# Mutating a minibinder against a Xanthomonadaceae attachment protein

The target was an attachment protein from Xanthomonadaceae, or possibly one domain of it.

Target sequence: MTSLPTDALVVIADGEGARLFRNRGKGGAVSLHQVDLLELMNMNDDGPAGSMPGESSGRQIDEATFAKQLAKGLNDSALKQQYTHVVLVADPVTLGRMRPLLHKETTQRIVAEIGKDLTNSRLEAIEQVLAAA

Starting binder sequence: GRREREERIFRRLLHRFAAKIARLKRHLDLAQGPSEELERLYRRVMRRFIARARRQFRALRRRQAGAGRAVTNADVVAVLARLTDIAREELRQ

Folding the sequences together gives this model.
């Protein structure tokens, strides 16, 4: 990744949730400000039993549901032009589940994909990974 | 027997859903910094979650027994998912 644009949306996710940031750094600098904290919402939704084919475990169904919810949120926001650039940081399984669900408007905005689960990392560690990418 | 299976289902799922609440608390710590106030709130929310969960599971078991049915994984998930969403909202105050 050449440099992280100012106001880039940074998504740090795994199969259970996501931490969302905006880069406030200028001139390629990385200075993240958290703007949202997402978790899987199961209340009054297509629950694990209703949305997945076959013999999947309850955990795998939950993680696929979250990836779908996250992808939908990114697609809706991209279509509303609420971000211009996004970096997706998630474990490889979550990235793989999201990829086929992303609208072209989202994929056109992706600056980088980083296959690491950083959801439990301190802000400074996340900034270091992004600066070194 | 049935009673033992239902209790194992409940304990396993209770632990999984409690972990979702603990996950949110951890991420609030990362976003805001740890605080005694958040720690006290978390302990209160978690105690309330467990008490509500046990009470609603007992009621569910009584209803299903009266109907001649076993409690399923899906039955317990429905109860715990709703209570988890409530607990997470309480923690976000």
């Amino acid at each position: 990744m050449t440099s992280l644009p100012t106001d880039a949306l940074v998504v740090i996710a795994d199969g259970e949730g996501a931490r969302l940031f905006r880069n406030r750094g200028k001139g390629g600098a990385v200075s993240l400000h958290q703007v949202d904290l997402l978790e899987l919402m199961n209340m009054n939704d297509d629950g694990p039993a209703g949305s997945m084919p076959g013999e999947s475990s309850g955990r795998q169904i939950d993680e696929a549901t979250f990836a779908k919810q996250l992808a939908k949120g990114l697609n809706d926001s991209a279509l509303k032009q609420q971000y211009t650039h996004v970096v997706l940081v998630a474990d490889p399984v979550t990235l793989g589940r999201m990829r086929p669900l992303l609208h072209k408007e989202t994929t056109q905005r992706i600056v980088a994909e980083i296959g690491k689960d950083l959801t439990n990392s301190r802000l400074e560690a996340i900034e270091q990974v992004l600066a070194a990418a | 027997g049935r009673r033992e299976r239902e209790e194992r289902i409940f304990r396993r799922l209770l632990h999984r859903f409690a972990a979702k609440i603990a996950r949110l608390k951890r991420h609030l710590d990362l976003a805001q910094g740890p605080s005694e106030e958040l720690e006290r709130l978390y302990r209160r929310v978690m105690r309330r979650f467990i008490a509500r969960a046990r009470r609603q599971f007992r009621a569910l078991r009584r209803r299903q027994a009266g109907a001649g049915r076993a409690v399923t994984n899906a039955d317990v998930v429905a109860v715990l998912a709703r209570l988890t969403d409530i607990a997470r909202e309480e923690l976000r105050q």

All structures and binding changes here were computed, not measured.

## Step 1: Arg16→Asn

Predicted affinity after Arg16→Asn stood far below that of the running best, the starting design. Arg16, on the binder's first helix, had only grazed target Arg59, yet the asparagine variant could not be placed reliably. So faint a contact did not explain the loss, and the mutation was dropped.

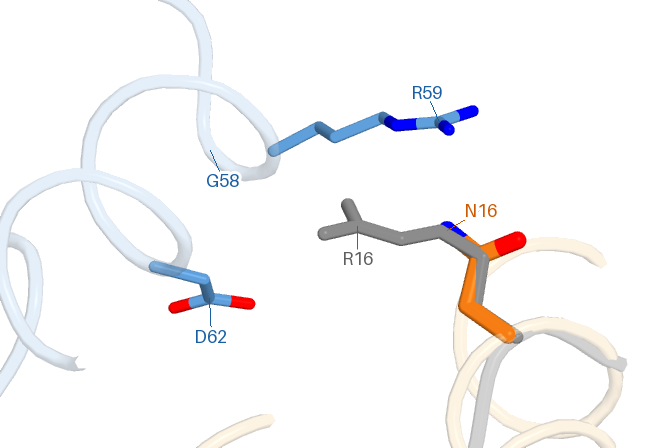
Arg16→Asn overlaid on the earlier pose, with the old side chain gray, the new one orange, and target Gly58, Arg59 and Asp62 blue. Only one of the repeated predictions is pictured each time, with dashes for its possible hydrogen bonds; the discussion ignores those that don't recur across predictions.

## Step 2: Arg92→Leu

The Arg92→Leu mutation severely compromised predicted affinity. From the binder's third helix, Arg92 had formed a salt bridge with target Glu39 and a hydrogen bond to the backbone of target Leu37. A leucine side chain can make neither, which may be why no convincing complex emerged in this background. The starting design stayed.

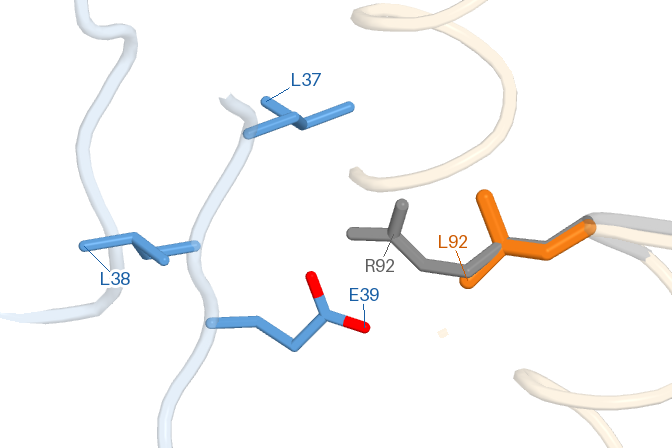
Arg92→Leu overlaid on the earlier pose, beside target Leu37, Leu38 and Glu39.

## Step 3: His27→Trp/Ala81→Val/Arg92→Leu

The computed verdict on His27→Trp/Ala81→Val/Arg92→Leu was improved binding, and all three mutations were carried forward. On the first helix, His27 had touched target Leu37 and Thr119 and hydrogen-bonded to Asn120 and the Thr119 backbone. The larger tryptophan kept that backbone bond and spread across target Gly17, Ala18, Arg19, Leu37 and Glu39. On the third helix, Ala81 had only brushed target Asn42 and Met43, whereas valine rested on Met41. The binder's Leu92 settled against target Leu37.

The whole binder shifted, bringing its Phe17 onto target Met43 and its Lys20 onto target Glu39, while its Arg26 lost a hydrogen bond to target Asn120. No single mutation could take the credit, but the new pose may explain why Leu92, so costly alone, was now tolerated.

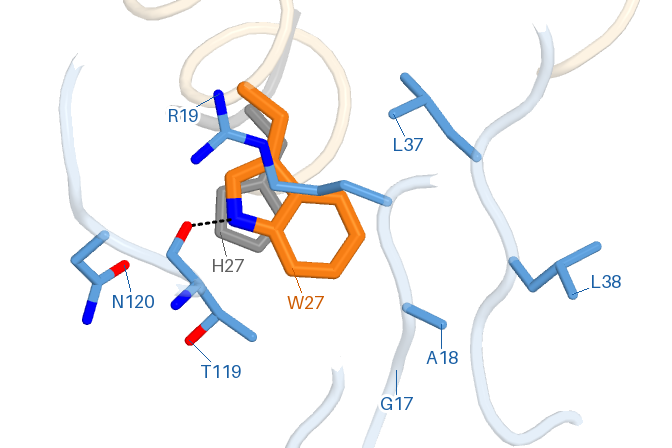
His27→Trp among target Gly17, Ala18, Arg19, Leu37, Thr119 and Asn120.

## Step 4: Leu24→Val/Val81→Ile/Arg88→Gln

Here's my read on the prediction for Leu24→Val/Val81→Ile/Arg88→Gln: probably a large loss in affinity. Leu24 had lain against target Leu37 and Glu39, Val81 against target Met41, and Arg88 had paired with target Asp36. The variant had no dependable placement and was discarded. Shorter reach at 24, extra bulk at 81 or lost charge at 88 could each have contributed.

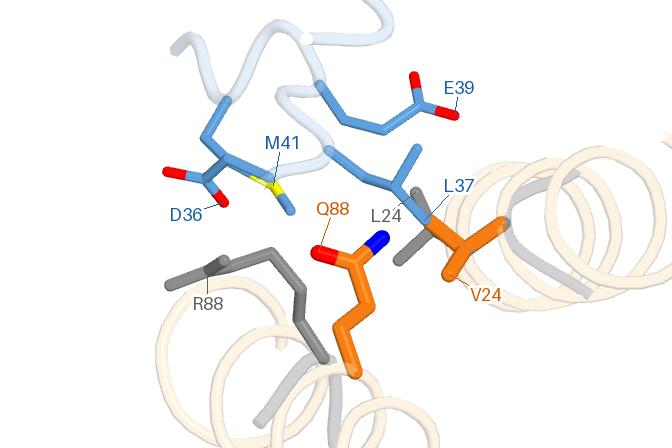
Leu24→Val/Arg88→Gln with target Asp36, Leu37, Glu39 and Met41.

## Step 5: Glu7→Arg

After Glu7→Arg, the binder was predicted to hold the target more tightly than the running best did, and the mutation was kept. Neither side chain at this first-helix position made a lasting target contact, and the only change elsewhere was that binder Trp27 left target Glu39. A more positive binder might suit this acidic site, but the contacts did not explain the gain.

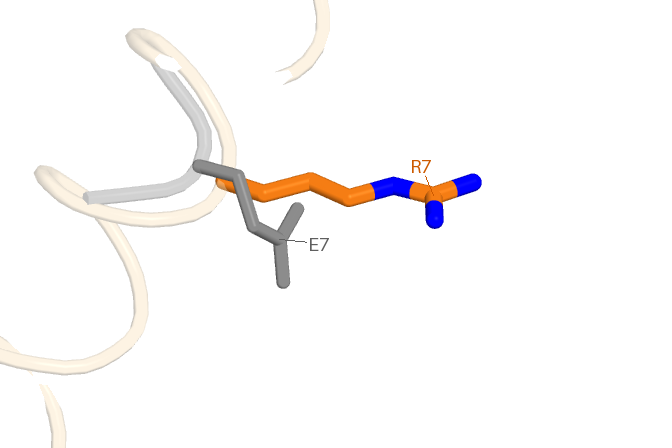
Glu7→Arg, with no target residue near enough to draw.

## Step 6: Leu28→Thr

Modelled affinity after Leu28→Thr stood above that of the running best, so threonine was carried forward. On the first helix, Leu28 had leaned on target Leu37, whereas threonine hydrogen-bonded to target Gln34. Binder Ala31 also came to rest on Gln34, while binder Leu30 left target Arg19. With other binder residues still covering Leu37, a small polar partner for Gln34 was plausibly worth more than another hydrophobic contact.

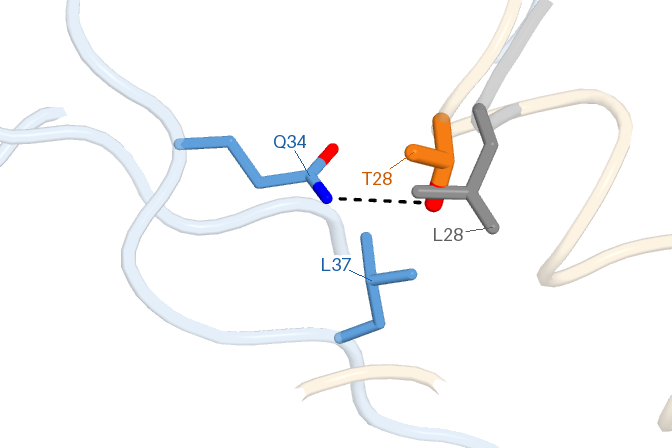
Leu28→Thr beside target Gln34 and Leu37.

## Step 7: Arg23→Glu

The Arg23→Glu mutation badly compromised computed affinity and was rejected. Arg23, on the first helix, had formed salt bridges with target Glu16 and Glu39 and a hydrogen bond to the Glu16 backbone. Reversing its charge probably turned attraction into repulsion, and the model found no trustworthy arrangement.

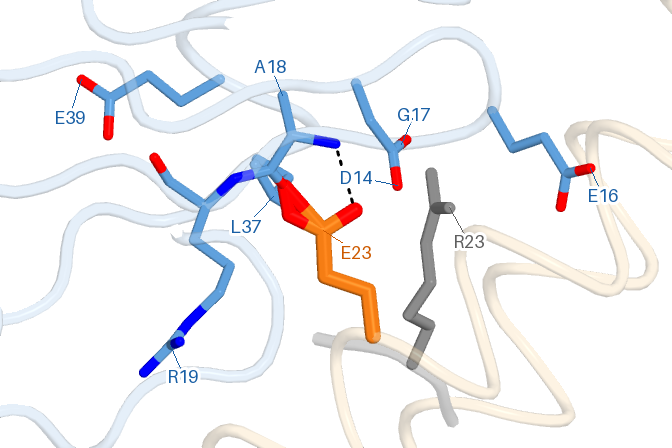
Arg23→Glu with target residues including Asp14, Glu16 and Glu39.

## Step 8: Trp27→Tyr

The modelled verdict on Trp27→Tyr was reduced binding, so tryptophan stayed. Tyrosine still touched target Arg19 and Leu37 but gave up Gly17, Ala18 and the hydrogen bond to the Thr119 backbone. Binder Arg23 lost its bond to the backbone of target Glu16, although binder Leu30 regained target Arg19. An aromatic ring alone was apparently not enough. Histidine and tryptophan both offer a ring NH and both had bonded to Thr119, with tryptophan covering more surface.

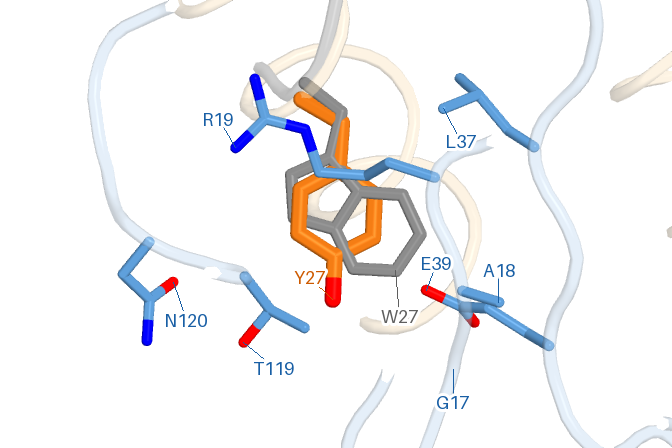
Trp27→Tyr among target Gly17, Ala18, Arg19, Leu37 and Thr119.

## Step 9: Arg88→Lys

My read on the prediction for Arg88→Lys: probably no real difference. From the third helix, lysine reproduced both arginine's salt bridge with target Asp36 and its hydrogen bond to the backbone of target Leu37. Binder Leu30 also picked up target Arg19. Either long, positive side chain seemed to serve, and the running best kept arginine.

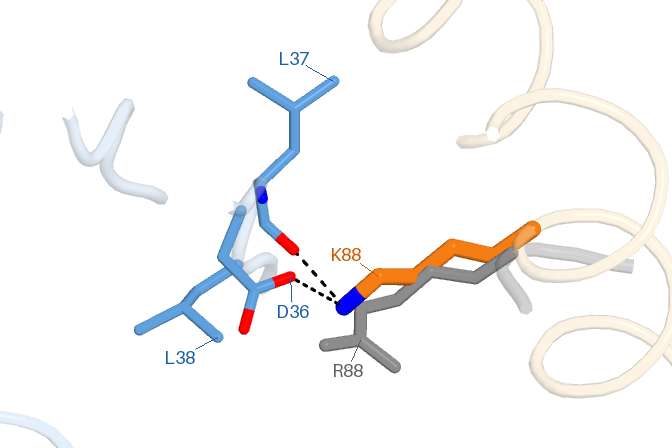
Arg88→Lys beside target Asp36, Leu37 and Leu38.

## Step 10: Arg88→Asn

After Arg88→Asn, the binder was expected to hold the target far more loosely than the running best did. No reliable complex was found. Asparagine can donate hydrogen bonds, but it is short and neutral, so it probably could not replace the links to target Asp36 and Leu37. Arginine remained.

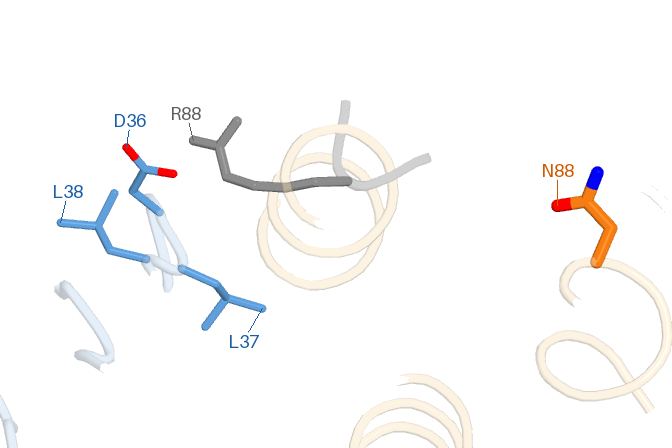
Arg88→Asn overlaid on the earlier pose, near target Asp36, Leu37 and Leu38.

## Step 11: Val81→Ala

Predicted affinity after Val81→Ala stood above that of the running best, and this return to the starting residue was kept. Alanine still touched target Met41, and binder Leu13, Phe17 and Val77 gained contacts with target Asp45, Met41 and Asn42, respectively. The smaller side chain may have let this target loop nestle closer. Valine had arrived in a successful trio, a reminder that each member of a combination deserves its own test.

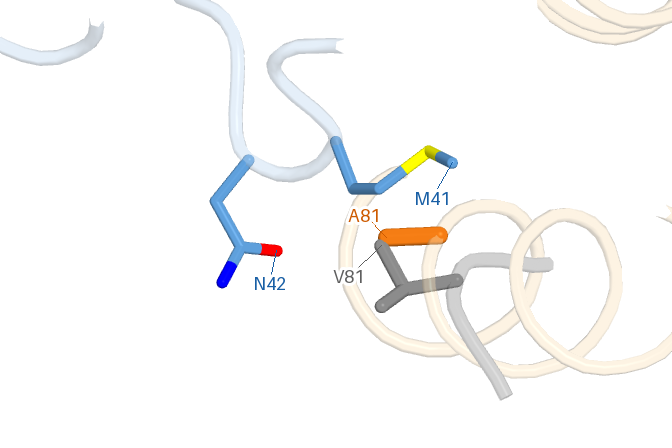
Val81→Ala beside target Met41 and Asn42.

## Step 12: Ala31→Lys

The Ala31→Lys mutation sharply compromised modelled affinity and was dropped. Ala31, on the first helix, had fitted against target Phe21 and Gln34, but lysine touched only Gln34. The binder shifted and, despite some new contacts, lost the hydrogen bond from its Thr28 to target Gln34 and the salt bridge from its Arg16 to target Asp45. The spot probably lacked room for a long side chain.

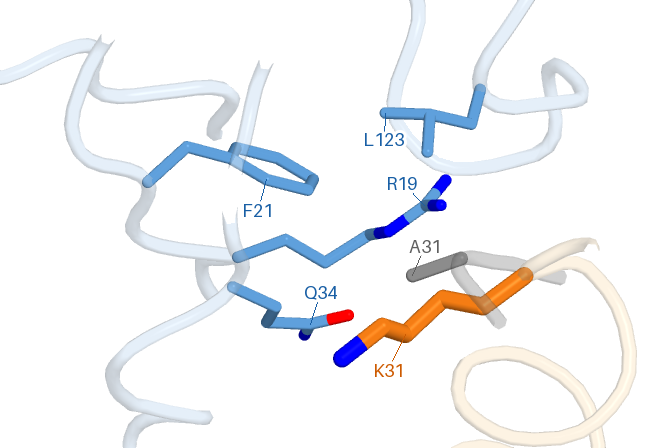
Ala31→Lys with target Arg19, Phe21, Gln34 and Leu123.

## Step 13: Arg16→Tyr

The predicted verdict on Arg16→Tyr was reduced binding, so arginine stayed. By now Arg16 lay against target Met43 and paired with Asp45. Tyrosine instead met target Pro53 and Gly54, while binder Arg12 and Leu13 left target Asp45 for Met52, and binder Phe17 lost target Met43. The new packing apparently did not repay the broken salt bridges, though that would not explain the asparagine result in the starting design.

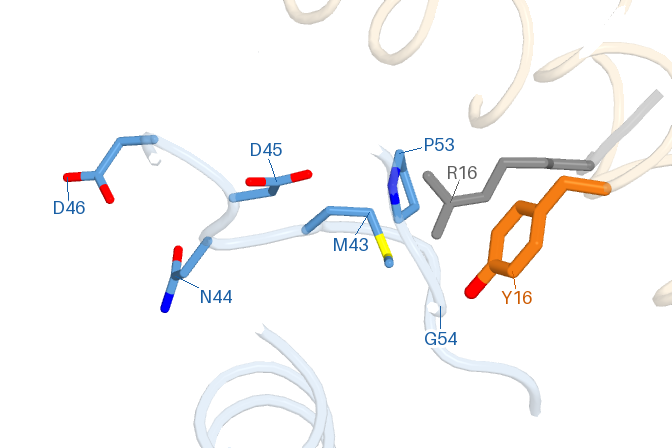
Arg16→Tyr with target Met43, Asp45, Pro53 and Gly54.

## Step 14: Phe17→Tyr

Here's my read on Phe17→Tyr: probably a large loss in affinity, going by the model. Phe17, on the first helix, had nestled against target Met41 and Met43. Tyrosine adds only a hydroxyl, but burying a polar group among methionines was likely costly. The variant could not be positioned with confidence, and phenylalanine stayed.

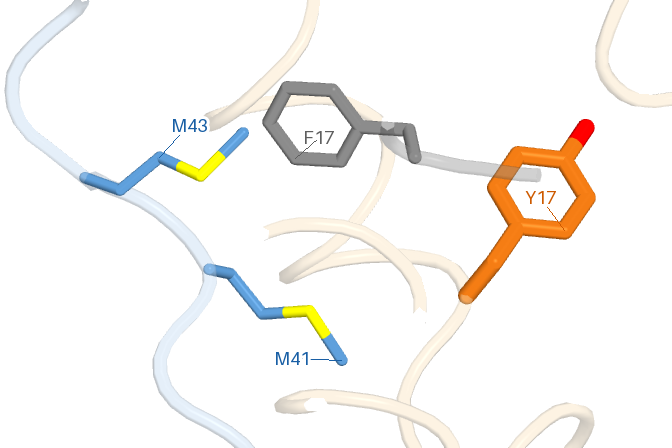
Phe17→Tyr overlaid on the earlier pose, beside target Met41 and Met43.

## Step 15: Ala31→Leu

After Ala31→Leu, the binder's predicted hold was far looser than that of the running best, and the mutation was rejected. Leucine might seem a natural partner for target Phe21, yet no credible complex emerged. Both a charged and a hydrophobic replacement had now fared badly, suggesting that size was the problem beside target Phe21 and Gln34.

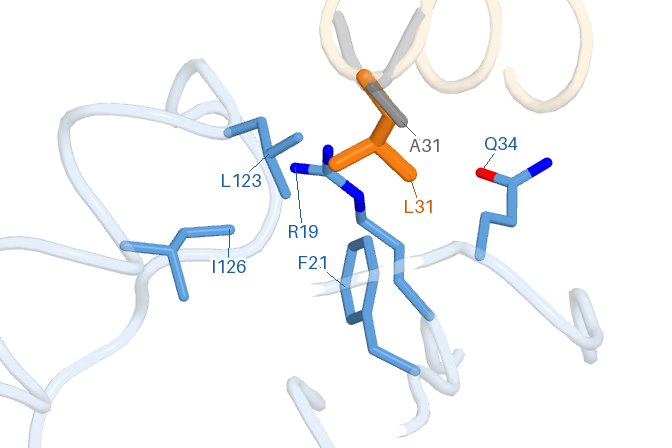
Ala31→Leu overlaid on the earlier pose, near target Phe21, Gln34, Leu123 and Ile126.

## Step 16: Arg88→Met

Computed affinity after Arg88→Met stood far below that of the running best, and arginine was retained. Methionine has much of arginine's reach but cannot form the salt bridge to target Asp36 or donate a hydrogen bond to the Leu37 backbone, and the variant's placement was uncertain. Taken with lysine and asparagine, this pointed to a need for positive charge.

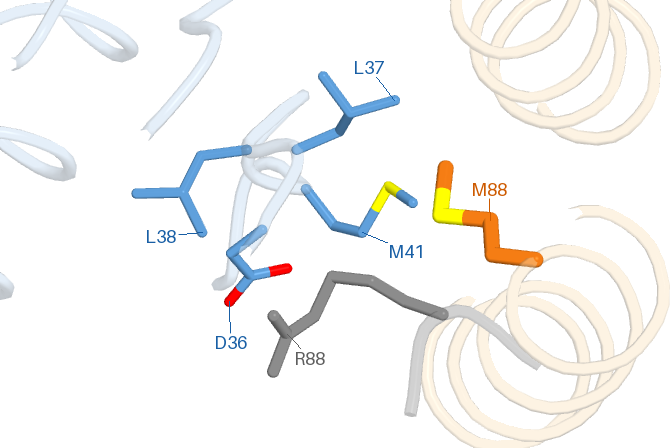
Arg88→Met with target Asp36, Leu37, Leu38 and Met41.

## The final design and what this target wants

The overall best came from step 11 and carried Glu7→Arg/His27→Trp/Leu28→Thr/Arg92→Leu. It was predicted to bind far better than the starting design, through a confidently modelled interface.

Final sequence: GRRERERRIFRRLLHRFAAKIARLKRWTDLAQGPSEELERLYRRVMRRFIARARRQFRALRRRQAGAGRAVTNADVVAVLARLTDIAREELLQ

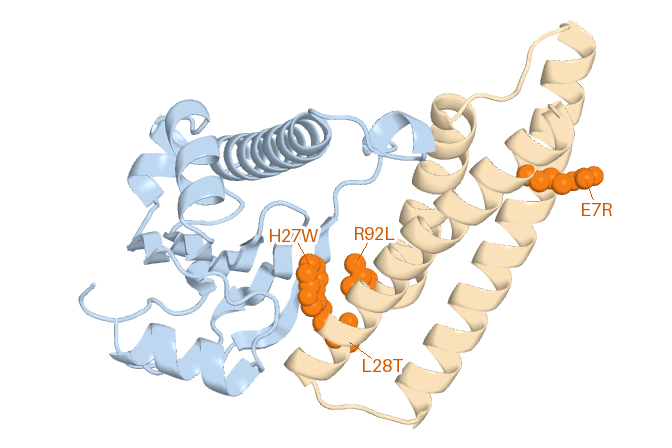
The final complex, with the target pale blue, the binder pale orange and side chains that differ from the start as orange spheres.

The predictions favored positive side chains facing the target's acidic residues: binder Arg12 and Arg16 at target Asp45, Arg23 at target Asp14, Glu16 and Glu39, and arginine or lysine at binder position 88 for target Asp36. Binder Arg7 helped without a steady contact.

They also favored hydrophobic packing, with binder Phe17 on target Met41 and Met43, and binder Leu24, Trp27 and Leu92 around target Leu37, although Leu92 was accepted only alongside other mutations. Hydrogen bonds ran from Trp27 to the backbone of target Thr119 and from binder Thr28 to target Gln34. At binder positions 31 and 81, alanine did best among the residues tried.

On these predictions, the things to avoid in the binder were bulk at 31 or 81, negative charge at 23, neutral side chains at 16 or 88, and tyrosine at 17 or 27.